The site on this target, a gammaproteobacterial 3-hydroxyacyl-ACP dehydratase, combines exposed backbone with nonpolar side chains and a few charges. A binder must replace the water around those backbone groups with hydrogen bonds of its own while fitting the greasy surface beside them. Every structure and outcome here comes from a prediction model, and no binding was measured.

Target sequence: MMKRKPTILAQEVNENRAVLTLHVEADIADFQGHFTDYPLLPGVTQIEWAVHFARACLSLTGDFAGMDALKFQQPILPDSQVTLTLTWSPEKDSLHFCYTSQVDTPEGDDESAQMHTHASGRIKLVVAQ

Starting 86-residue minibinder: GRLRSVDVRFDADDEAFQPRDEASVVEATRRFAEQFFGSEVEVSPVPPRRPGAIAAANARLLGTGRTIRFYFYPEGDRVRVRYEID

The predicted pose of the binder on its target:
């Protein structure tokens, strides 16, 4: 049995927005065979998860029809916790996704949150309306 | 499954994905494929053989041996990069 999805630790869902806190376990199969000494989550897996959760949380039914504004900035590593933010724009048939995580605070800091962006982009889902 | 064939659009100022010459096509293909598929690749430029495409390349994923075809299309001041998985 192969694990292919992260564990949802928390979620907040509004009309066109979902914010999911995910634990990305090291035994997720998509880490296998990718860069010999540096396992990272493939971008295609990040896209598949974004679409999967958008359909589940925002009840979207459109077919995948392309992407733009795609950026992969910092790798998502095994045993990490990330926040996936999904925003649907129905007038554009467009799903914006962004994966972020909190950075460990330098000593003595009482901070505004510092966040790393792992990936972001826009996915076109063509909805029959 | 549904990601077997995908269009991704890059703005003209995204220099890493501009198909200016054969070397830039190879580098754009490698950069995209390594990030998106999480695998080292061997990239071979090929004739585009598609109406409207100005460049093409094959990326062979070293982990699985799978070959992914890439096509580059101009779209005004953007480039549409299409990949297809056999």
């Amino acid at each position: 049995m192969m694990k292919r999805k992260p564990t949802i630790l928390a979620q907040e869902v509004n009309e066109n927005r979902a914010v999911l806190t995910l634990h990305v376990e090291a035994d997720i199969a998509d880490f296998q065979g990718h860069f010999t000494d540096y396992p990272l989550l493939p971008g295609v897996t990040q896209i598949e998860w974004a679409v999967h959760f958008a359909r589940a949380c925002l009840s979207l039914t459109g077919d995948f029809a392309g992407m733009d504004a795609l950026k992969f900035q910092q790798p998502i590593l095994p045993d990490s916790q990330v926040t996936l933010t999904l925003t649907w724009s129905p007038e554009k048939d467009s799903l914006h996704f962004c994966y972020t995580s909190q950075v460990d605070t330098p000593e003595g800091d009482d901070e505004s949150a510092q966040m790393h962006t792992h990936a972001s982009g826009r996915i076109k889902l063509v909805v029959a309306q | 499954g549904r990601l077997r064939s995908v269009d991704v659009r890059f703005d003209a100022d995204d220099e890493a994905f501009q198909p200016r010459d054969e070397a830039s096509v190879v580098e754009a293909t490698r950069r995209f494929a390594e990030q998106f598929f999480g695998s080292e690749v061997e990239v071979s430029p090929v004739p585009p053989r598609r109406p409207g495409a100005i460049a093409a390349a094959n990326a062979r994923l070293l982990g699985t041996g799978r070959t992914i075809r890439f096509y580059f299309y101009p779209e005004g001041d953007r480039v549409r990069v299409r990949y297809e998985i056999d």

Initially, the binder's first strand pairs with target M67, binder L3 lies against target V44, I47, E48 and F64, and the end of the binder's first helix meets target G43 and V44. Substitutions are always in the binder, and each variant is made from the incumbent, the best design so far.

## Variant 1: positions 37 and 38

F37→M/G38→V is strongly disfavored by the calculation. In the starting design, the backbone at both positions hydrogen-bonds to target H34, and F37 touches target V44. The variant cannot be placed reliably. Valine may restrict the turn out of the helix, but the loss of the aromatic ring could also matter.

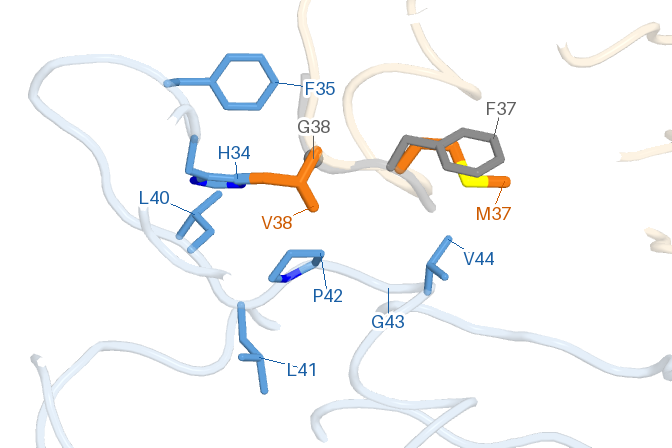
F37→M/G38→V near target H34, P42 and V44, with old side chains gray, new ones orange and target residues blue. These views use one predicted model apiece and draw its polar contacts as dashes; some don't hold up in repeat predictions, and the text doesn't count them.

## Variant 2: positions 2 and 40

R2→A/E40→P is a better predicted binder and becomes the incumbent. Alanine removes a positive charge that sat close to target R55. In another loop, proline keeps the glutamate's contact with target F35 and adds target H34. Less repulsion and a stiffer loop are both plausible explanations.

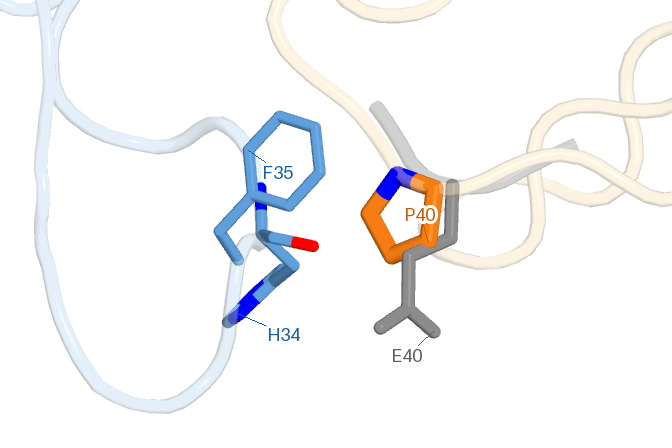
E40→P beside target H34 and F35.

## Variant 3: positions 1 and 10

G1→S/F10→Y is predicted to boost binding, and both substitutions are kept. S1 finds no lasting partner here. On the first strand, F10 only grazed target L70, whereas tyrosine rests against target A69 and L70 and hydrogen-bonds to the L70 backbone, suggesting a useful hydroxyl. Binder R9 gains backbone pairing with target A69, and binder A2 reaches target F64, although binder L3 loses target I47.

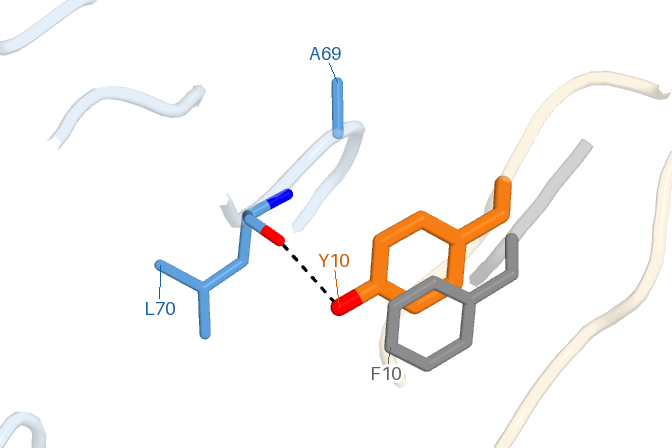
F10→Y beside target A69 and L70.

## Variant 4: positions 14 and 36

With D14→N/F36→Y, predicted binding is much weaker, and no dependable complex emerges. D14 formed a salt bridge with target K71. The helix residue F36 hydrogen-bonded through its backbone to target G43 and V44, and nestled among target V44, I47, M67, L70 and F72. Burying a hydroxyl there could be costly, as could neutralizing the aspartate.

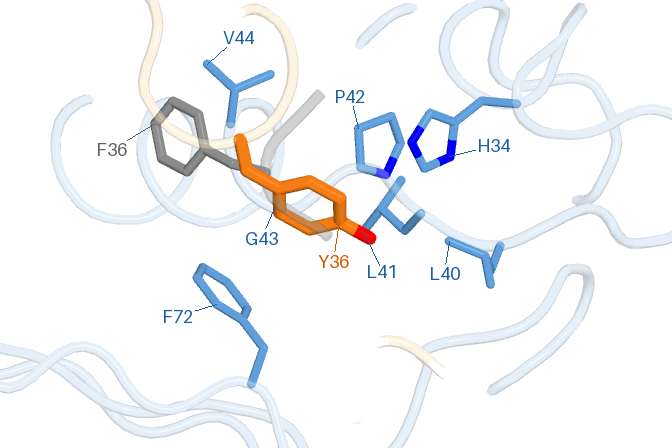
F36→Y near target G43, V44 and F72.

## Variant 5: positions 35 and 38

Q35→T/G38→W is predicted to destabilize the complex severely. Q35, in the helix, made a backbone bond to target G43 and both touched target F72 and hydrogen-bonded to its backbone. G38 skimmed target P42. The new arrangement is uncertain, but threonine may be too short to replace glutamine, and tryptophan too bulky for the turn.

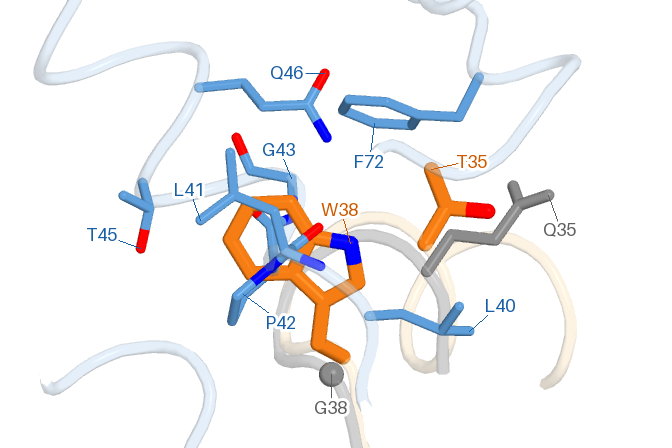
Q35→T/G38→W laid onto the earlier pose, near target P42, G43 and F72.

## Variant 6: positions 2 and 10

Restoring two starting residues, A2→R/Y10→F, gives a poorer predicted binder. Arginine trades alanine's contact with target F64 for a salt bridge to target E48. Phenylalanine loses the hydrogen bond to target L70 and the contact with target A69. This fits a useful role for the hydroxyl, though neither substitution is isolated.

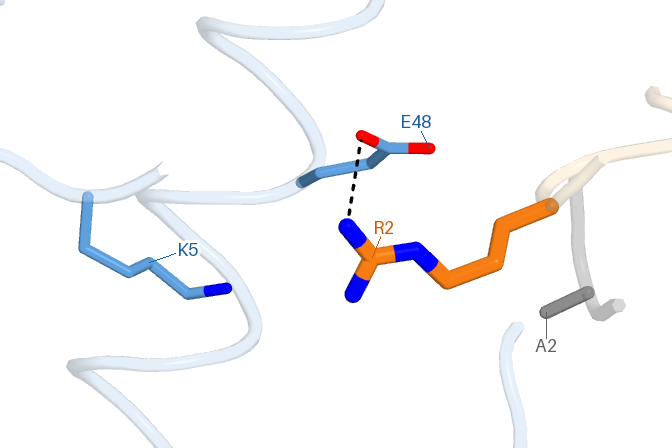
A2→R with target K5 and E48, the old binder laid onto the new pose.

## Variant 7: positions 7 and 10

The calculation heavily disfavors D7→S/Y10→F. Serine preserves the strand's backbone bond to target M67, while F10 again loses tyrosine's hold on target A69 and L70. The drop exceeds that of variant 6, hinting that D7 contributes something its contacts do not reveal.

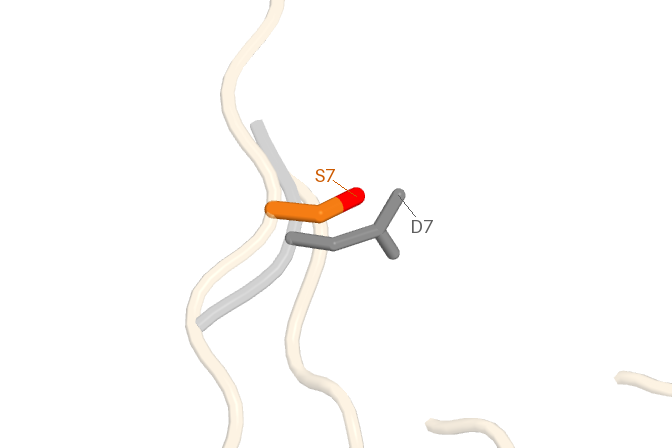
D7→S, with no target residue close enough to be drawn.

## Variant 8: positions 6 and 62

V6→T/L62→Y is a far poorer predicted binder, without a well-defined position on the target. Strand residue V6 leaned on target F64, and loop residue L62 on target F35. Each substitution brings a hydroxyl to a hydrophobic contact, so either might carry a cost for shedding water.

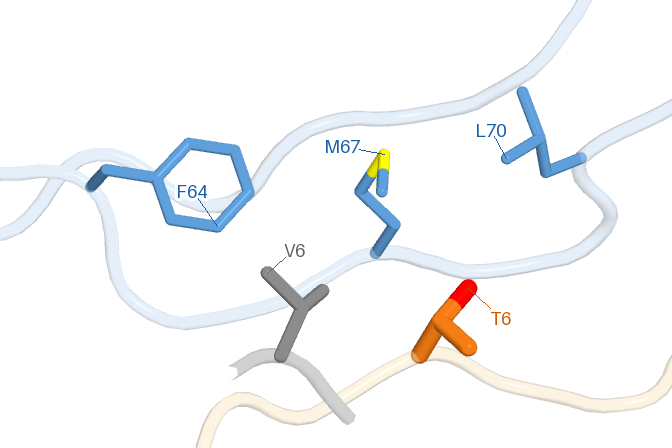
V6→T laid onto the earlier pose, near target F64, M67 and L70.

## Variant 9: positions 7 and 9

Swapping charges with D7→R/R9→E is predicted to diminish binding sharply. Both original residues paired with the backbone of target M67, and R9 also with target A69. The model cannot settle on a placement. Glutamate near target D68 could be repelled, a reminder that side chains can matter even where the bonds involve only backbone.

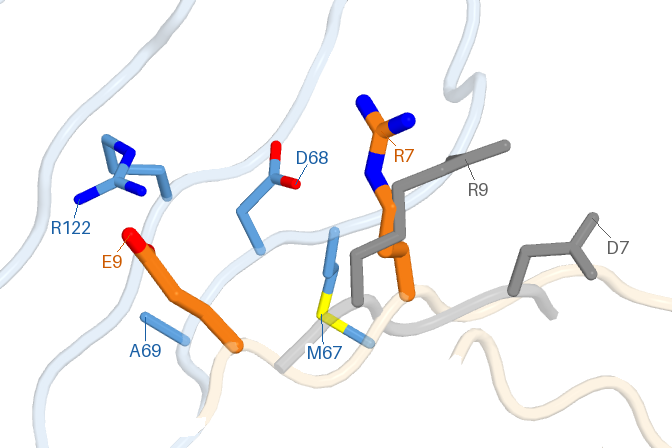
D7→R/R9→E laid onto the earlier pose, near target M67, D68, A69 and R122.

## Variant 10: positions 35 and 62

Predicted binding is far weaker for Q35→M/L62→W, whose docking is unresolved. Methionine approximates glutamine's length but lacks the amide for bonding to the backbone of target F72. Tryptophan may also crowd target F35, which leucine touched.

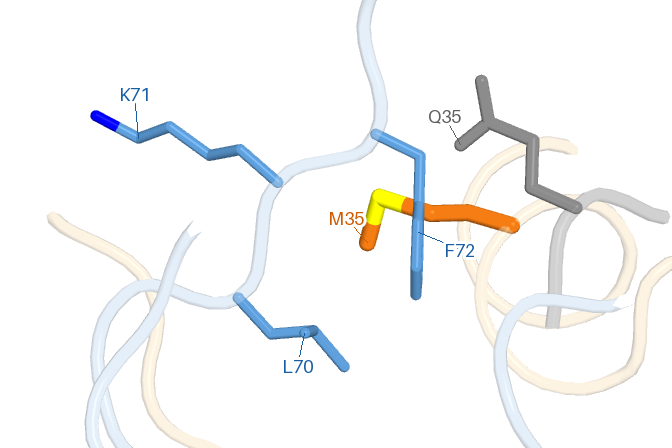
Q35→M laid onto the earlier pose, near target L70, K71 and F72.

## Variant 11: positions 6 and 9

V6→A/R9→F is predicted to stabilize the complex and becomes the incumbent. Alanine still touches target F64, and F9 keeps the backbone bond to target M67 but not to A69. Binder L3 regains target I47, while binder A2, V8 and Y10 lose target F64, M67 and A69, respectively. The strand may sit more comfortably, but these contacts do not clearly explain the gain.

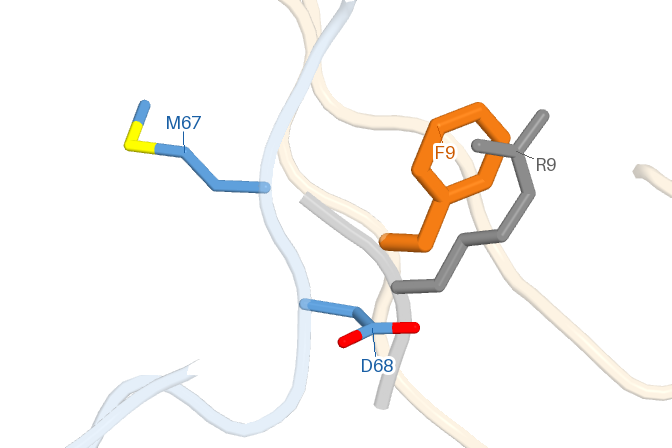
R9→F beside target M67 and D68.

## Variant 12: positions 8 and 37

V8→I/F37→Q is a much poorer predicted binder. Isoleucine adds target M67 to valine's contact with target L70, and glutamine, like F37, only brushes the target. Binder F32 and Y83 gain target L70 and M67, respectively, but binder F36 loses M67. The larger strand residue may displace F36, or the F37 ring may support the binder's own fold.

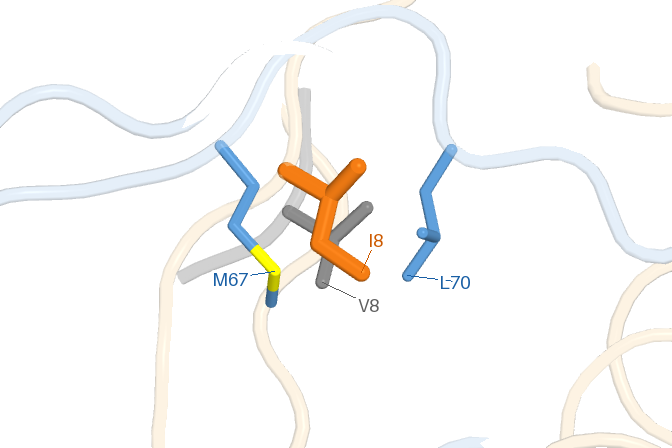
V8→I beside target M67 and L70.

## Variant 13: positions 3 and 37

L3→E/F37→Y is predicted to destabilize the complex greatly, leaving its geometry in doubt. L3 covered target V44, I47, E48 and F64, whereas F37 made only glancing contacts. A carboxylate on that largely nonpolar patch, beside another glutamate, is the likelier problem, though tyrosine may contribute.

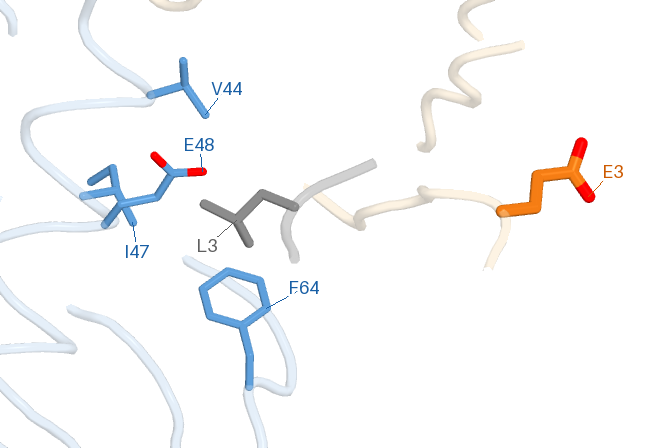
L3→E laid onto the earlier pose, near target V44, I47, E48 and F64.

## Variant 14: positions 6 and 59

For A6→V/A59→V, predicted binding falls steeply and no trustworthy pose remains. A6 touched target F64, while A59, on the third strand, had no consistent target partner. Earlier incumbents accommodated V6, so the cause may be crowding within the binder at 59, or valine fitting poorly once F9 is present.

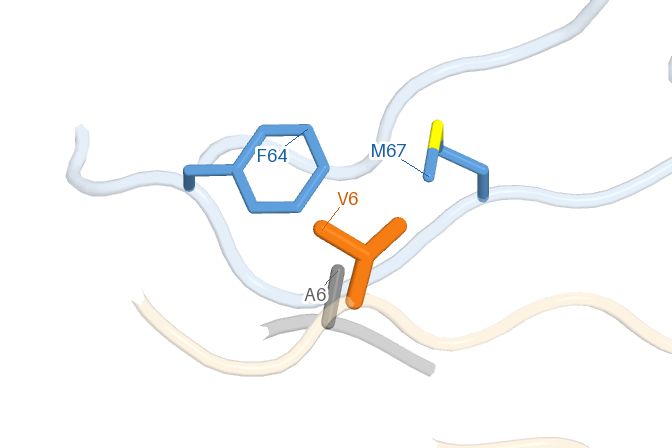
A6→V laid onto the earlier pose, near target F64 and M67.

## Variant 15: positions 35 and 37

Q35→M/F37→L is strongly disfavored by the calculation and yields no reliable placement. The glutamine amide beside target F72 is removed again, along with the ring that grazed target H34, P42 and V44. Keeping both positions hydrophobic or making them so appears insufficient.

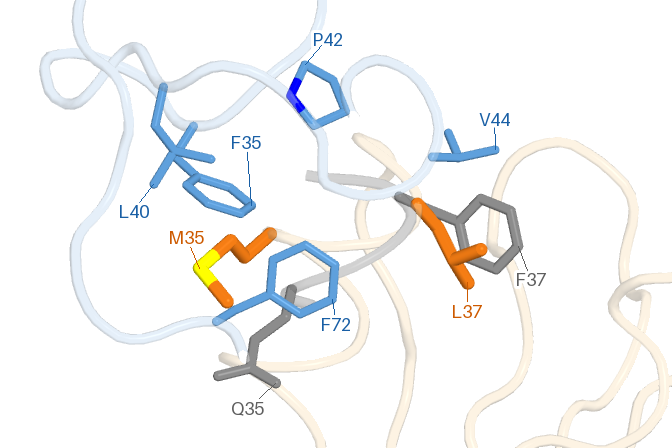
Q35→M/F37→L near target P42, V44 and F72.

## Variant 16: positions 35 and 38

Q35→M/G38→V is predicted to diminish binding greatly. M35 retains the backbone bond to target G43 and touches target F72, but loses the hydrogen bond to F72. Valine firms up glycine's faint contacts with target H34, F35, L40 and P42 and adds a backbone bond to H34, while binder F37 settles against target V44. The missing amide or a strained turn may outweigh these additions.

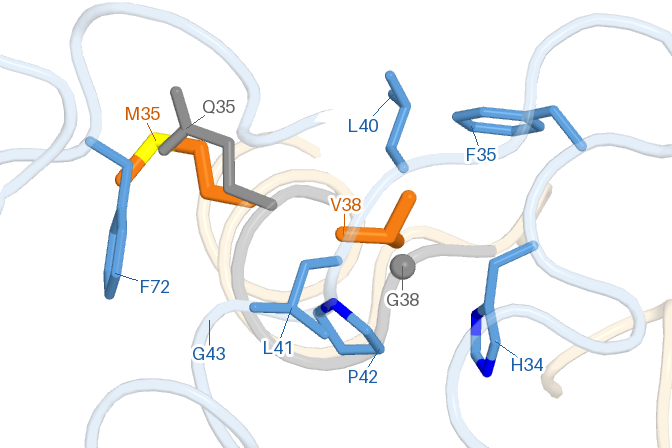
Q35→M/G38→V near target H34, F35, P42 and F72.

## Variant 17: positions 8 and 40

With V8→Y/P40→K, predicted binding is much weaker. Tyrosine contacts target M67 instead of L70, lysine keeps proline's contact with target F35, and binder F9 now touches target D68. A large ring may shift the strand, or lysine may loosen the loop.

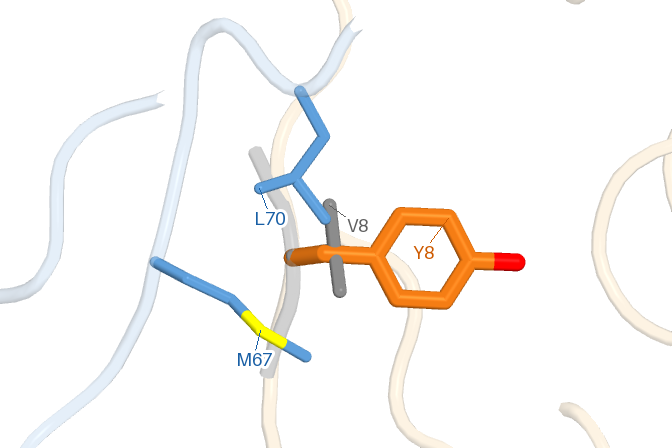
V8→Y beside target M67 and L70.

## What the predictions favor

The best design is variant 11, carrying G1→S/R2→A/V6→A/R9→F/F10→Y/E40→P. It is a far better predicted binder than the start, with a confidently modelled interface.

Final sequence: SALRSADVFYDADDEAFQPRDEASVVEATRRFAEQFFGSPVEVSPVPPRRPGAIAAANARLLGTGRTIRFYFYPEGDRVRVRYEID

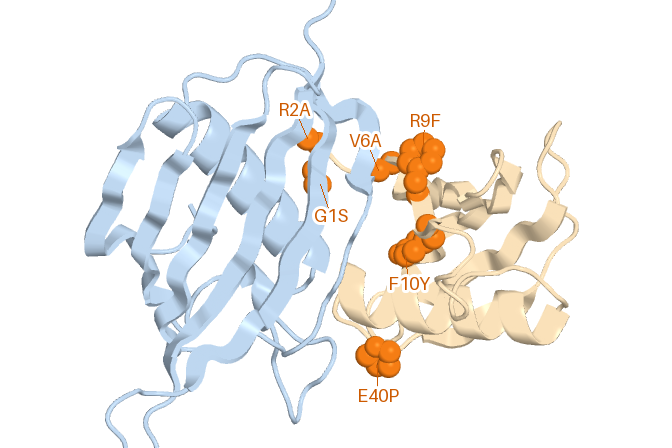
The final complex, with the target pale blue, the binder pale orange and side chains that differ from the start as orange spheres.

The predictions favor two backbone anchors: binder positions 7 and 9 pairing with target M67, and positions 35 and 36 bonding to target G43 and V44. Around them, binder L3 and F36 supply hydrophobic side chains for target V44, I47, F64, M67 and F72, while Q35 offers an amide to the F72 backbone. Small nonpolar residues suit binder positions 6 and 8, against target F64 and L70, and binder P40 suits target F35. At the edges, binder S1 hydrogen-bonds to target E48, and binder R78 forms a salt bridge with target D68. Tyrosine is preferred at binder position 10, although its bond to target L70 is not a steady feature of the final model.

Because substitutions came in pairs, the cautions are inferences. The predictions argue against charge at binder position 3, hydroxyls at hydrophobic contacts, extra bulk at 8, 38 or 62, and replacing D7, Q35 or F37. Added contacts alone do not ensure stronger predicted binding.